Interviewer: The binder covers a mostly helical surface where hydrophobic side chains lie among lysines and arginines. It belongs to a ribosomal protein eL8/eL30/eS12/Gadd45 domain-containing protein from Lactobacillaceae.

The target sequence, possibly a single domain, is: MTNQEKAQQLLGLVRRAGQLTTGEQFTLASIRDRSAKLVILANDASDNTLKQFRDKTASYQISLDETFTKADLSAAIGMKRTVVAIKDAGFADKLKALLS

The starting nanobody is: QVQLVESGGGLVQAGGSLRLSCAASGFTFSTYYMAWFRRAPGKEREFVAAINVADGDTYYADSVKGRFTISRDHAKNTVSLQMNSLRPEDTAVYYCAAFPIYGDDDDGGDDYGYWGQGTRVTVSA

Folding the sequences together gives this model.
Amino acid sequence: MTNQEKAQQLLGLVRRAGQLTTGEQFTLASIRDRSAKLVILANDASDNTLKQFRDKTASYQISLDETFTKADLSAAIGMKRTVVAIKDAGFADKLKALLS
Amino acid sequence: QVQLVESGGGLVQAGGSLRLSCAASGFTFSTYYMAWFRRAPGKEREFVAAINVADGDTYYADSVKGRFTISRDHAKNTVSLQMNSLRPEDTAVYYCAAFPIYGDDDDGGDDYGYWGQGTRVTVSA
Repeated sequence: MTNQEKAQQLLGLVRRAGQLTTGEQFTLASIRDRSAKLVILANDASDNTLKQFRDKTASYQISLDETFTKADLSAAIGMKRTVVAIKDAGFADKLKALLS
Repeated sequence: QVQLVESGGGLVQAGGSLRLSCAASGFTFSTYYMAWFRRAPGKEREFVAAINVADGDTYYADSVKGRFTISRDHAKNTVSLQMNSLRPEDTAVYYCAAFPIYGDDDDGGDDYGYWGQGTRVTVSA
């Protein structure tokens, strides 16, 4: 498996482990309270959405990844989502290593 | 039929060690993540550790990193959790779980995991 494919599989486990925040409003809240350890944003999101999350994660110094399309991200977690946050630092560190 | 049977739980003093085992049957072991979760009294179930059985990559919750080691045995279709430097806050029922590495397509996939019945670990002060 490629590192991107490994990251997709790991995202499924992260969701089952209860360590995934999903949805735009919940993800923004997790950035503001700094509980998000990594934000994964679909690279084919609207320009407004891309700007919003790029600006917000930069402001709060939260890691941001834009490797996946919405289709790939949605398939990995089994639900249709444009953006998610990883709550657990261990999962986040492993995902960052796979995706960089 | 898929079965996950945990063993190795018990009572141990703080600072001690325990080794949990999970025997898996009824599926192709190498196509799953095997994982340990735990539920402490009055708390929600939380992730402890997982292993990709195919490639051996491991994952740990921050609370157990450096103290717990997950491992696999292909010949016996078992996964083990070696728990060292145990603390009273590690007291919980520990559950073995199996999740497919390769899920189905979004249109028909069923990614339900399989769960064992749990084994109780009590860490006394």

How do they meet?

Designer: Numbering runs sequentially along each chain, not by an antibody scheme. The nanobody's three binding loops, CDR1 to CDR3, reach target residues including Gln9, Leu10, Leu13, Arg16 and Lys94, while its framework covers target Ala17 and Phe91. Every structure and binding effect here is computed rather than measured.

Interviewer: The starting design is our template until a variant beats it. Could Y33L/D57Y/D111Y cost the binder some of its grip?

Designer: Yes, the predicted grip loosens sharply. In the template, CDR1's Tyr33 rests against target Gln9 and Leu13 and hydrogen-bonds to the Leu10 backbone. CDR2's Asp57 forms a salt bridge with target Lys94, and CDR3's Asp111 grazes target Arg16. The variant has no reliable placement, and no single substitution can be blamed.

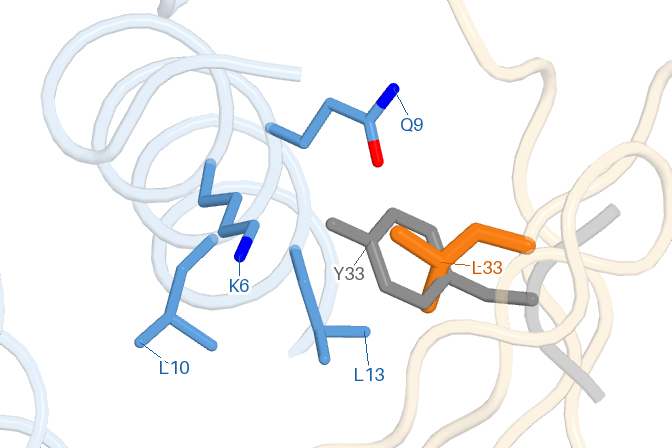
Y33L beside target Lys6, Gln9, Leu10 and Leu13, with the old side chain gray, the new one orange and target residues blue. Dashes in these pictures mark polar contacts in a single prediction; a bond that most other predictions lack is treated as absent in the text.

Interviewer: What's the likely effect of F99R?

Designer: Likely a large loss in binding. Phe99 in CDR3 lies against target Leu13 and Arg16, and with arginine there, no convincing complex emerges. A positive charge probably suits neither the hydrophobic leucine nor another arginine.

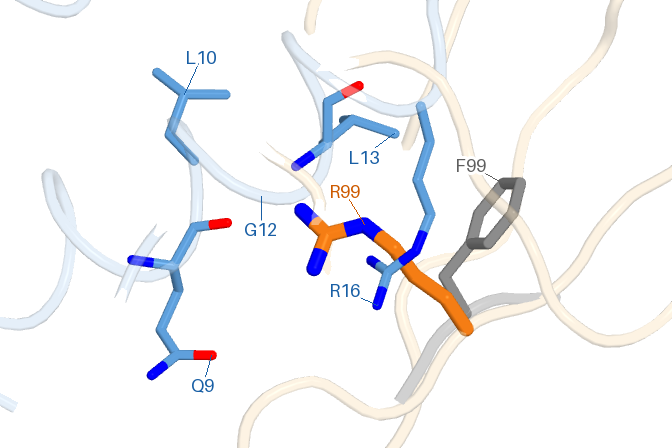
F99R overlaid on the template's pose, near target Leu13 and Arg16.

Interviewer: Is Y59G/D106K better, worse or a tie?

Designer: Far worse, by prediction. Tyr59 in CDR2 covers target Leu10 and Lys94, while Asp106 in CDR3 has no lasting contact. The variant cannot be placed with confidence. Losing the ring is a plausible cause, but the charge reversal could contribute.

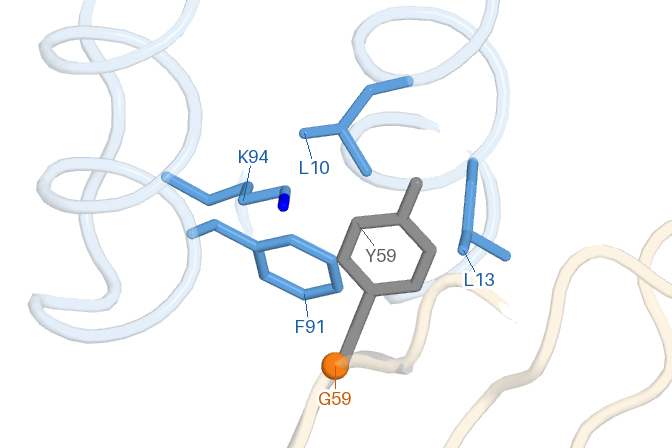
Y59G overlaid on the template's pose, near target Leu10, Leu13, Phe91 and Lys94.

Interviewer: Is Y33R/Y102E tolerated without loss of affinity?

Designer: No, much of the predicted affinity is lost. Binder Tyr33 sits against target Gln9 and Leu13, and CDR3's Tyr102 against target Met1. With both rings exchanged for charged groups, the binding position becomes uncertain, perhaps because charges are costly to bury.

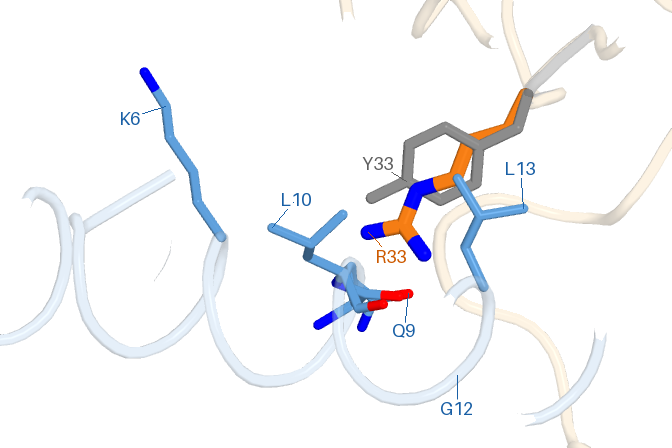
Y33R overlaid on the template's pose, near target Gln9, Leu10 and Leu13.

Interviewer: What happens to binding if we go with N52Q/F99R?

Designer: It is predicted to get much weaker. Asn52 in CDR2 has no consistent partner, but the Phe99 ring is again taken from target Leu13 and Arg16, and no clear arrangement results. F99R alone does similar damage, so this says little about N52Q.

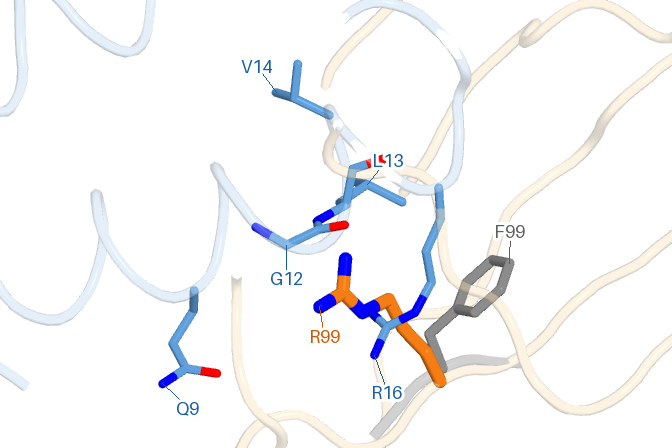
F99R from this variant on the template's pose, near target Leu13, Val14 and Arg16.

Interviewer: Could D111A loosen the grip?

Designer: No, the modelled grip stays about as before. Alanine skims target Arg16 just as the aspartate does, although binder Tyr33 loses its packing against target Gln9. The carboxylate seems dispensable in this pose, and the template stays.

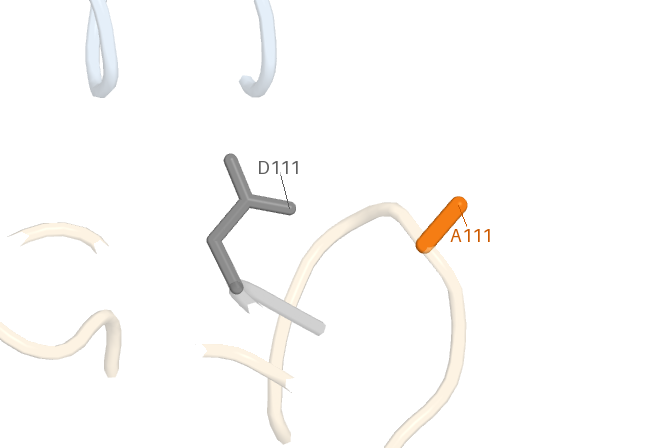
D111A with the old binder laid onto the new pose and no target residue close enough to draw.

Interviewer: What should we expect from Y33G/D106P/D111N?

Designer: Likely a large loss. Glycine removes the binder ring that meets target Gln9 and Leu13, along with its hydrogen bond to Leu10, and the variant finds no dependable fit. Proline could also distort CDR3, so the cause isn't isolated.

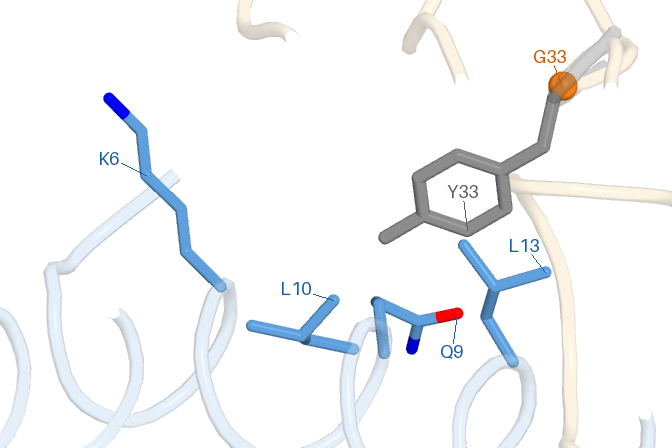
Y33G overlaid on the template's pose, near target Gln9, Leu10 and Leu13.

Interviewer: How would you tag D57G: better, worse or tie?

Designer: Worse, by a wide predicted margin. The salt bridge from binder Asp57 to target Lys94 can no longer form, and the complex becomes poorly defined. That pairing may anchor CDR2, though glycine could also make the loop too flexible.

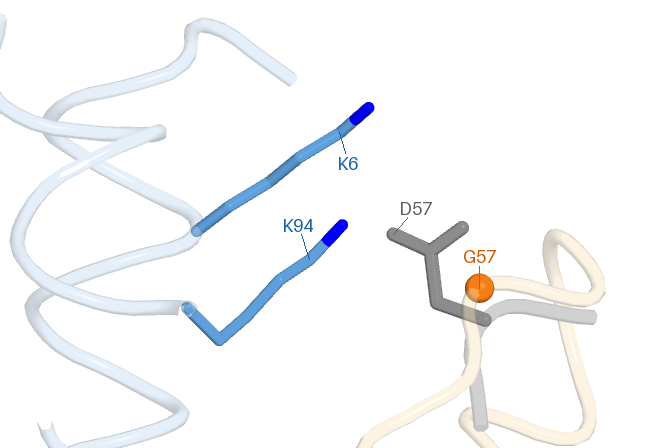
D57G with target Lys6 and Lys94.

Interviewer: Does the binder tolerate D57W/F99S/D106I?

Designer: No, computed affinity falls steeply. The binder gives up both the acid facing target Lys94 and the ring against Leu13 and Arg16, and has no trustworthy placement. Either loss might suffice, and the part played by D106I is unknown.

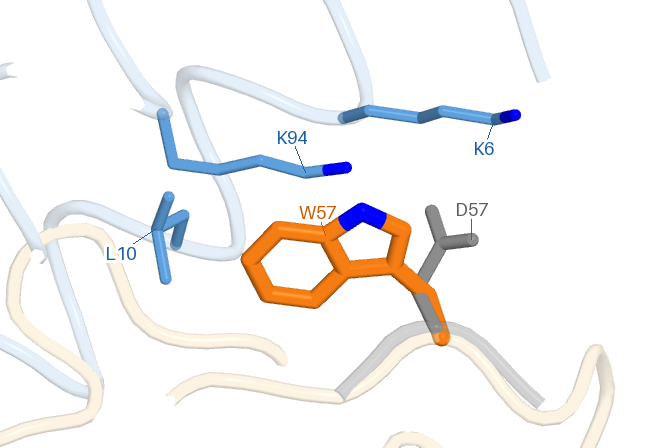
D57W overlaid on the template's pose, near target Lys6, Leu10 and Lys94.

Interviewer: What happens with D106E?

Designer: Nothing really; predicted binding is roughly unchanged. Neither acid at binder position 106 holds on to the target. Neighbouring Asp105 gains a salt bridge to target Arg16, but with no evident benefit, so the substitution isn't kept.

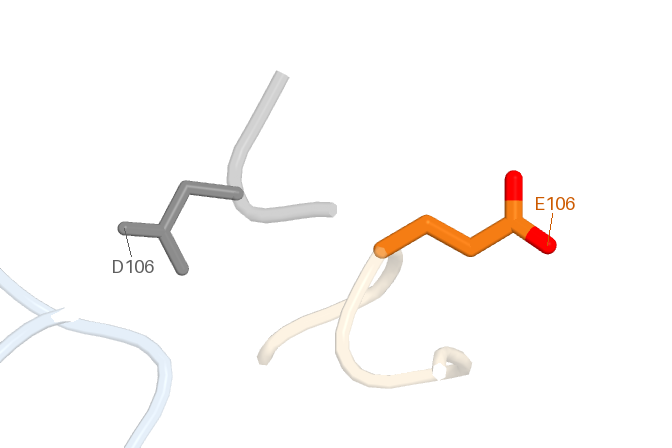
D106E with the old binder laid onto the new pose and no target residue within drawing range.

Interviewer: Could F99V/G103A/D106I cost some grip?

Designer: Yes, the modelled grip loosens greatly. In the template's CDR3, Gly103 only brushes target Gln9 and Asp106 has no stable partner, whereas Phe99 lies against target Leu13 and Arg16. The variant's position is unresolved. Valine may be too short to replace the ring, though the other substitutions could matter.

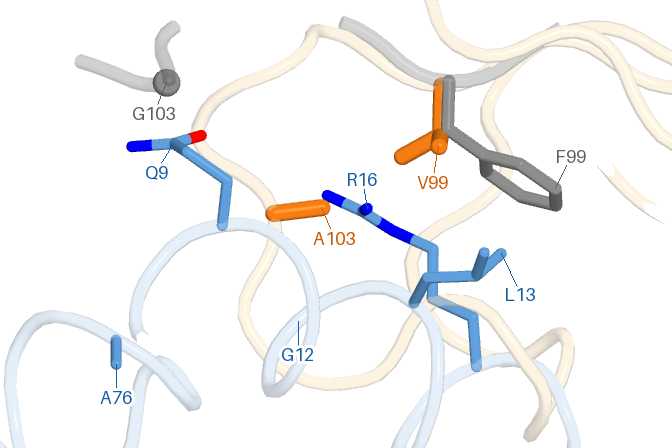
G103A and F99V overlaid on the template's pose, near target Gln9, Leu13, Arg16 and Ala76.

Interviewer: What's the likely effect of G103D?

Designer: Likely no real change. Binder position 103 goes from brushing target Gln9 to leaning on Arg16 and forming a salt bridge with it. The cost of stripping water from the charges may offset their attraction. The template stays.

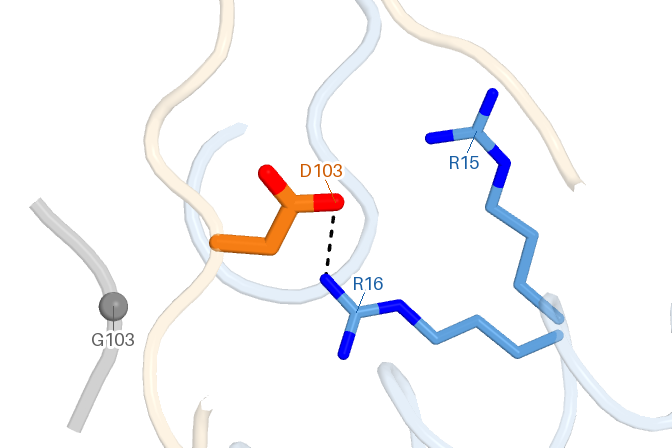
G103D with target Arg15 and Arg16.

Interviewer: Better, worse or tie for F99E?

Designer: Far worse in the prediction. Glutamate might seem a match for target Arg16, yet no credible complex forms. Both charges fare badly at binder position 99, suggesting that it needs a broad nonpolar face against target Leu13 and Arg16.

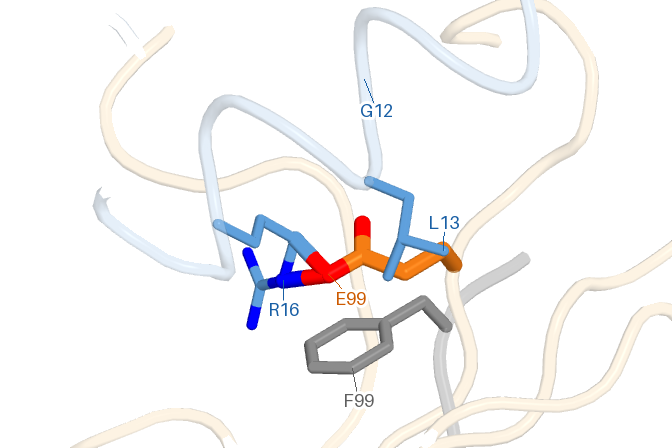
F99E with target Gly12, Leu13 and Arg16.

Interviewer: Is Y32D/N52Q/P100R tolerated without loss of affinity?

Designer: Yes, and predicted affinity even improves greatly. Binder positions 32 and 52, previously without steady partners, now both hydrogen-bond to target Gln9, whose amide can donate and accept. Asp32 also nestles against it. Binder Arg100 makes a backbone hydrogen bond to target Arg16, which proline only grazes. The pose shifts, bringing binder Tyr102 against target Gly12, Arg15 and Arg16. The credit can't be divided, and all three substitutions enter the template.

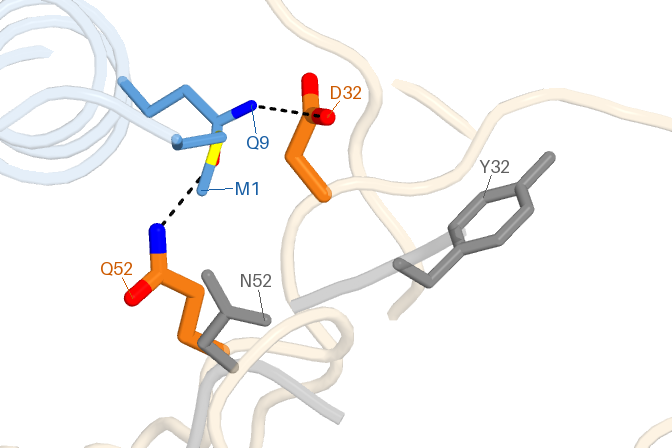
N52Q and Y32D with target Met1 and Gln9.

Interviewer: What happens if we add I101Y?

Designer: Predicted binding improves a great deal. Ile101 in CDR3 touches target Gln9. Tyrosine keeps that contact, extends to target Gln8, Ala75 and Ala76, and hydrogen-bonds to Gln8. The longer, polar-tipped side chain apparently bridges two helical stretches, outweighing the loss of binder Tyr33's hydrogen bond to target Leu10. This becomes the template.

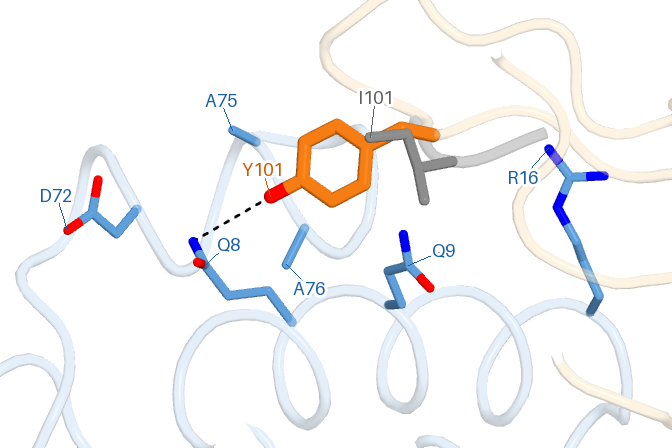
I101Y with target Gln8, Gln9, Ala75 and Ala76.

Interviewer: Could D55E/D106Y cost the binder some grip?

Designer: No, the predicted grip tightens. In CDR2, Glu55 keeps the aspartate's salt bridge to target Lys6 but now rests against Met1 and hydrogen-bonds to its backbone, plausibly through its extra reach. Binder Tyr106 finds a contact at target Gly78. Elsewhere, binder Asp111 gains a salt bridge to target Arg16, while binder Tyr102 leaves target Gly12 and Ala76. Both substitutions are carried forward, their separate shares unknown.

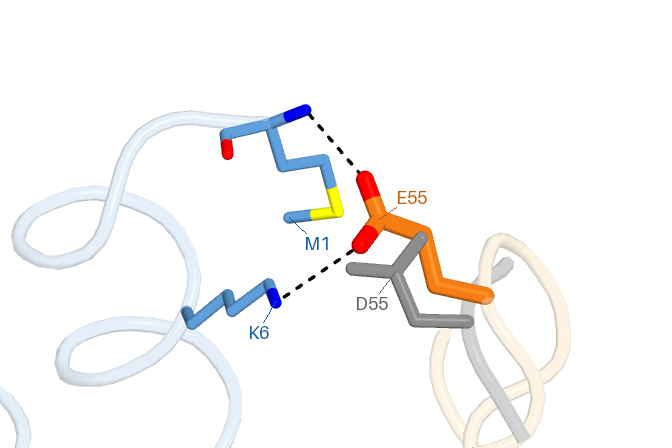
D55E with target Met1 and Lys6.

Interviewer: What is Y102G likely to do?

Designer: Likely weaken binding severely. In this template, binder Tyr102 lies across target Arg15, Arg16, Ile77 and Gly78 and hydrogen-bonds to Arg16. With glycine, the binder has no reliable seat, probably because that broad contact is gone and the loop is floppier.

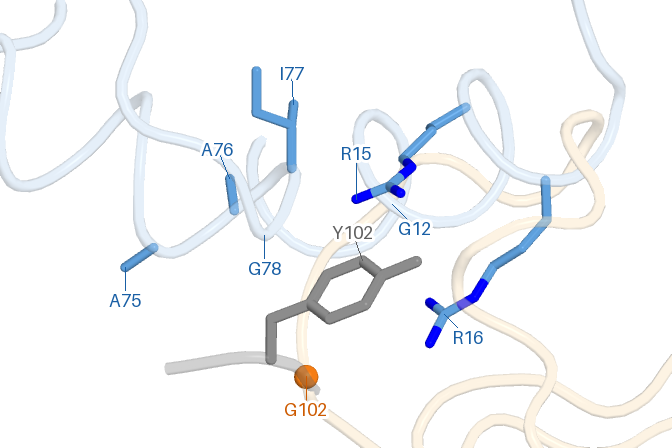
Y102G overlaid on the template's pose, near target Arg15, Arg16, Ile77 and Gly78.

Interviewer: Which tag does E55R get: better, worse or tie?

Designer: Much worse, as modelled. The glutamate's contacts with target Met1 and Lys6 vanish, and arginine finds no lasting replacement. The pose shifts, separating binder Tyr33 from target Leu10 and binder Phe99 from target Leu13, and breaking binder Gln52's hydrogen bond to target Gln9. Repulsion from Lys6 is a reasonable explanation.

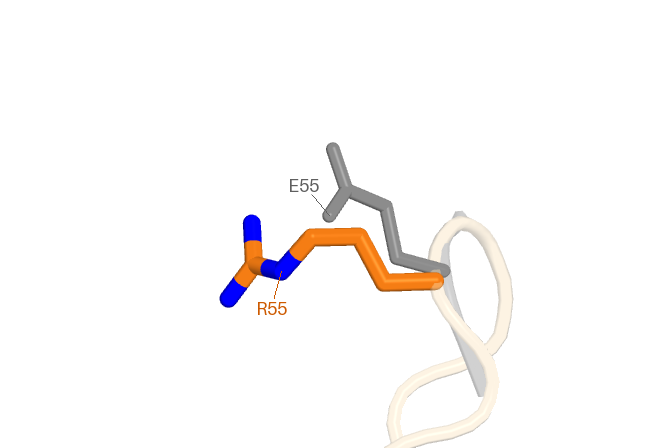
E55R with the old binder laid onto the new pose and no target residue near enough to show.

Interviewer: Is Y112F tolerated?

Designer: Yes, with expected affinity about unchanged. This CDR3 residue hydrogen-bonds to target Arg16 through its backbone, which phenylalanine also does, so the hydroxyl appears unnecessary. The template keeps tyrosine.

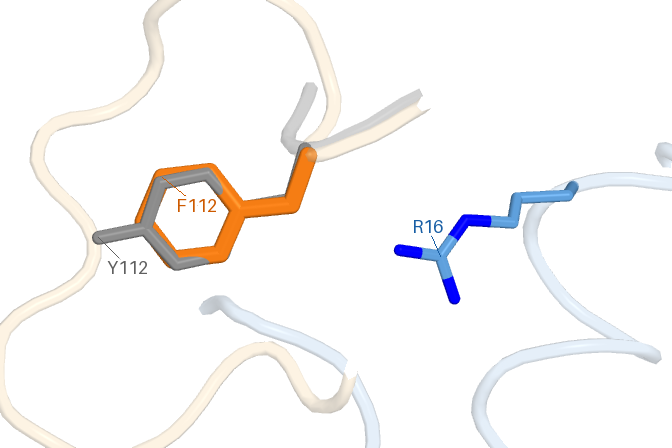
Y112F with target Arg16.

Interviewer: Which design comes out best overall?

Designer: The one carrying Y32D/N52Q/D55E/P100R/I101Y/D106Y. It is predicted to bind far better than the start, with a confidently modelled interface.

Its sequence is: QVQLVESGGGLVQAGGSLRLSCAASGFTFSTDYMAWFRRAPGKEREFVAAIQVAEGDTYYADSVKGRFTISRDHAKNTVSLQMNSLRPEDTAVYYCAAFRYYGDDYDGGDDYGYWGQGTRVTVSA

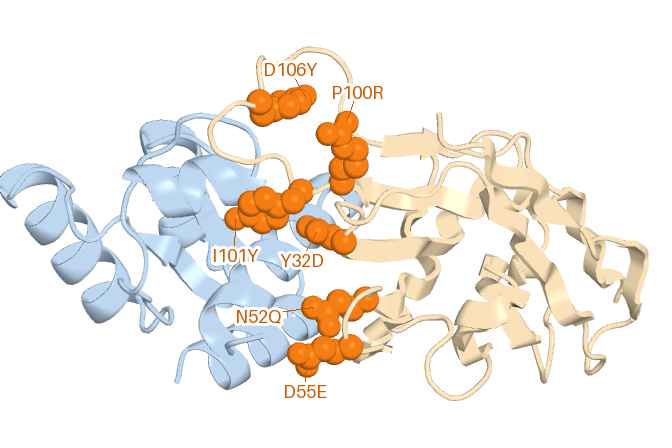
The whole final complex, with the target pale blue, the binder pale orange and side chains that differ from the start as orange spheres.

Interviewer: So what does this target want from a binder?

Designer: The predictions favor an aromatic core. The clearest evidence is for binder Phe99 against target Leu13 and Arg16, binder Tyr101 spanning target Gln8, Gln9, Ala75 and Ala76, and binder Tyr102 over target Arg15, Arg16, Ile77 and Gly78. Binder Tyr33 and Tyr59 cover target Leu10 and Leu13 and look worth keeping, though neither is substituted alone. Framework Phe37 and Phe47 cover target Ala17 but are never varied.

Around that core, they favor acids at binder positions 55 and 57, both paired with target Lys6 in the final design. Hydrogen-bonding side chains at binder positions 32 and 52, facing target Gln9, belong to a favorable combination, as do binder Arg100 and Tyr106. They argue against a charge at binder position 99, arginine at 55, and glycine at 57 or 102. An added salt bridge to target Arg16 brings no predicted gain by itself, so the priority is to keep the rings in place and the acids facing the target's lysines.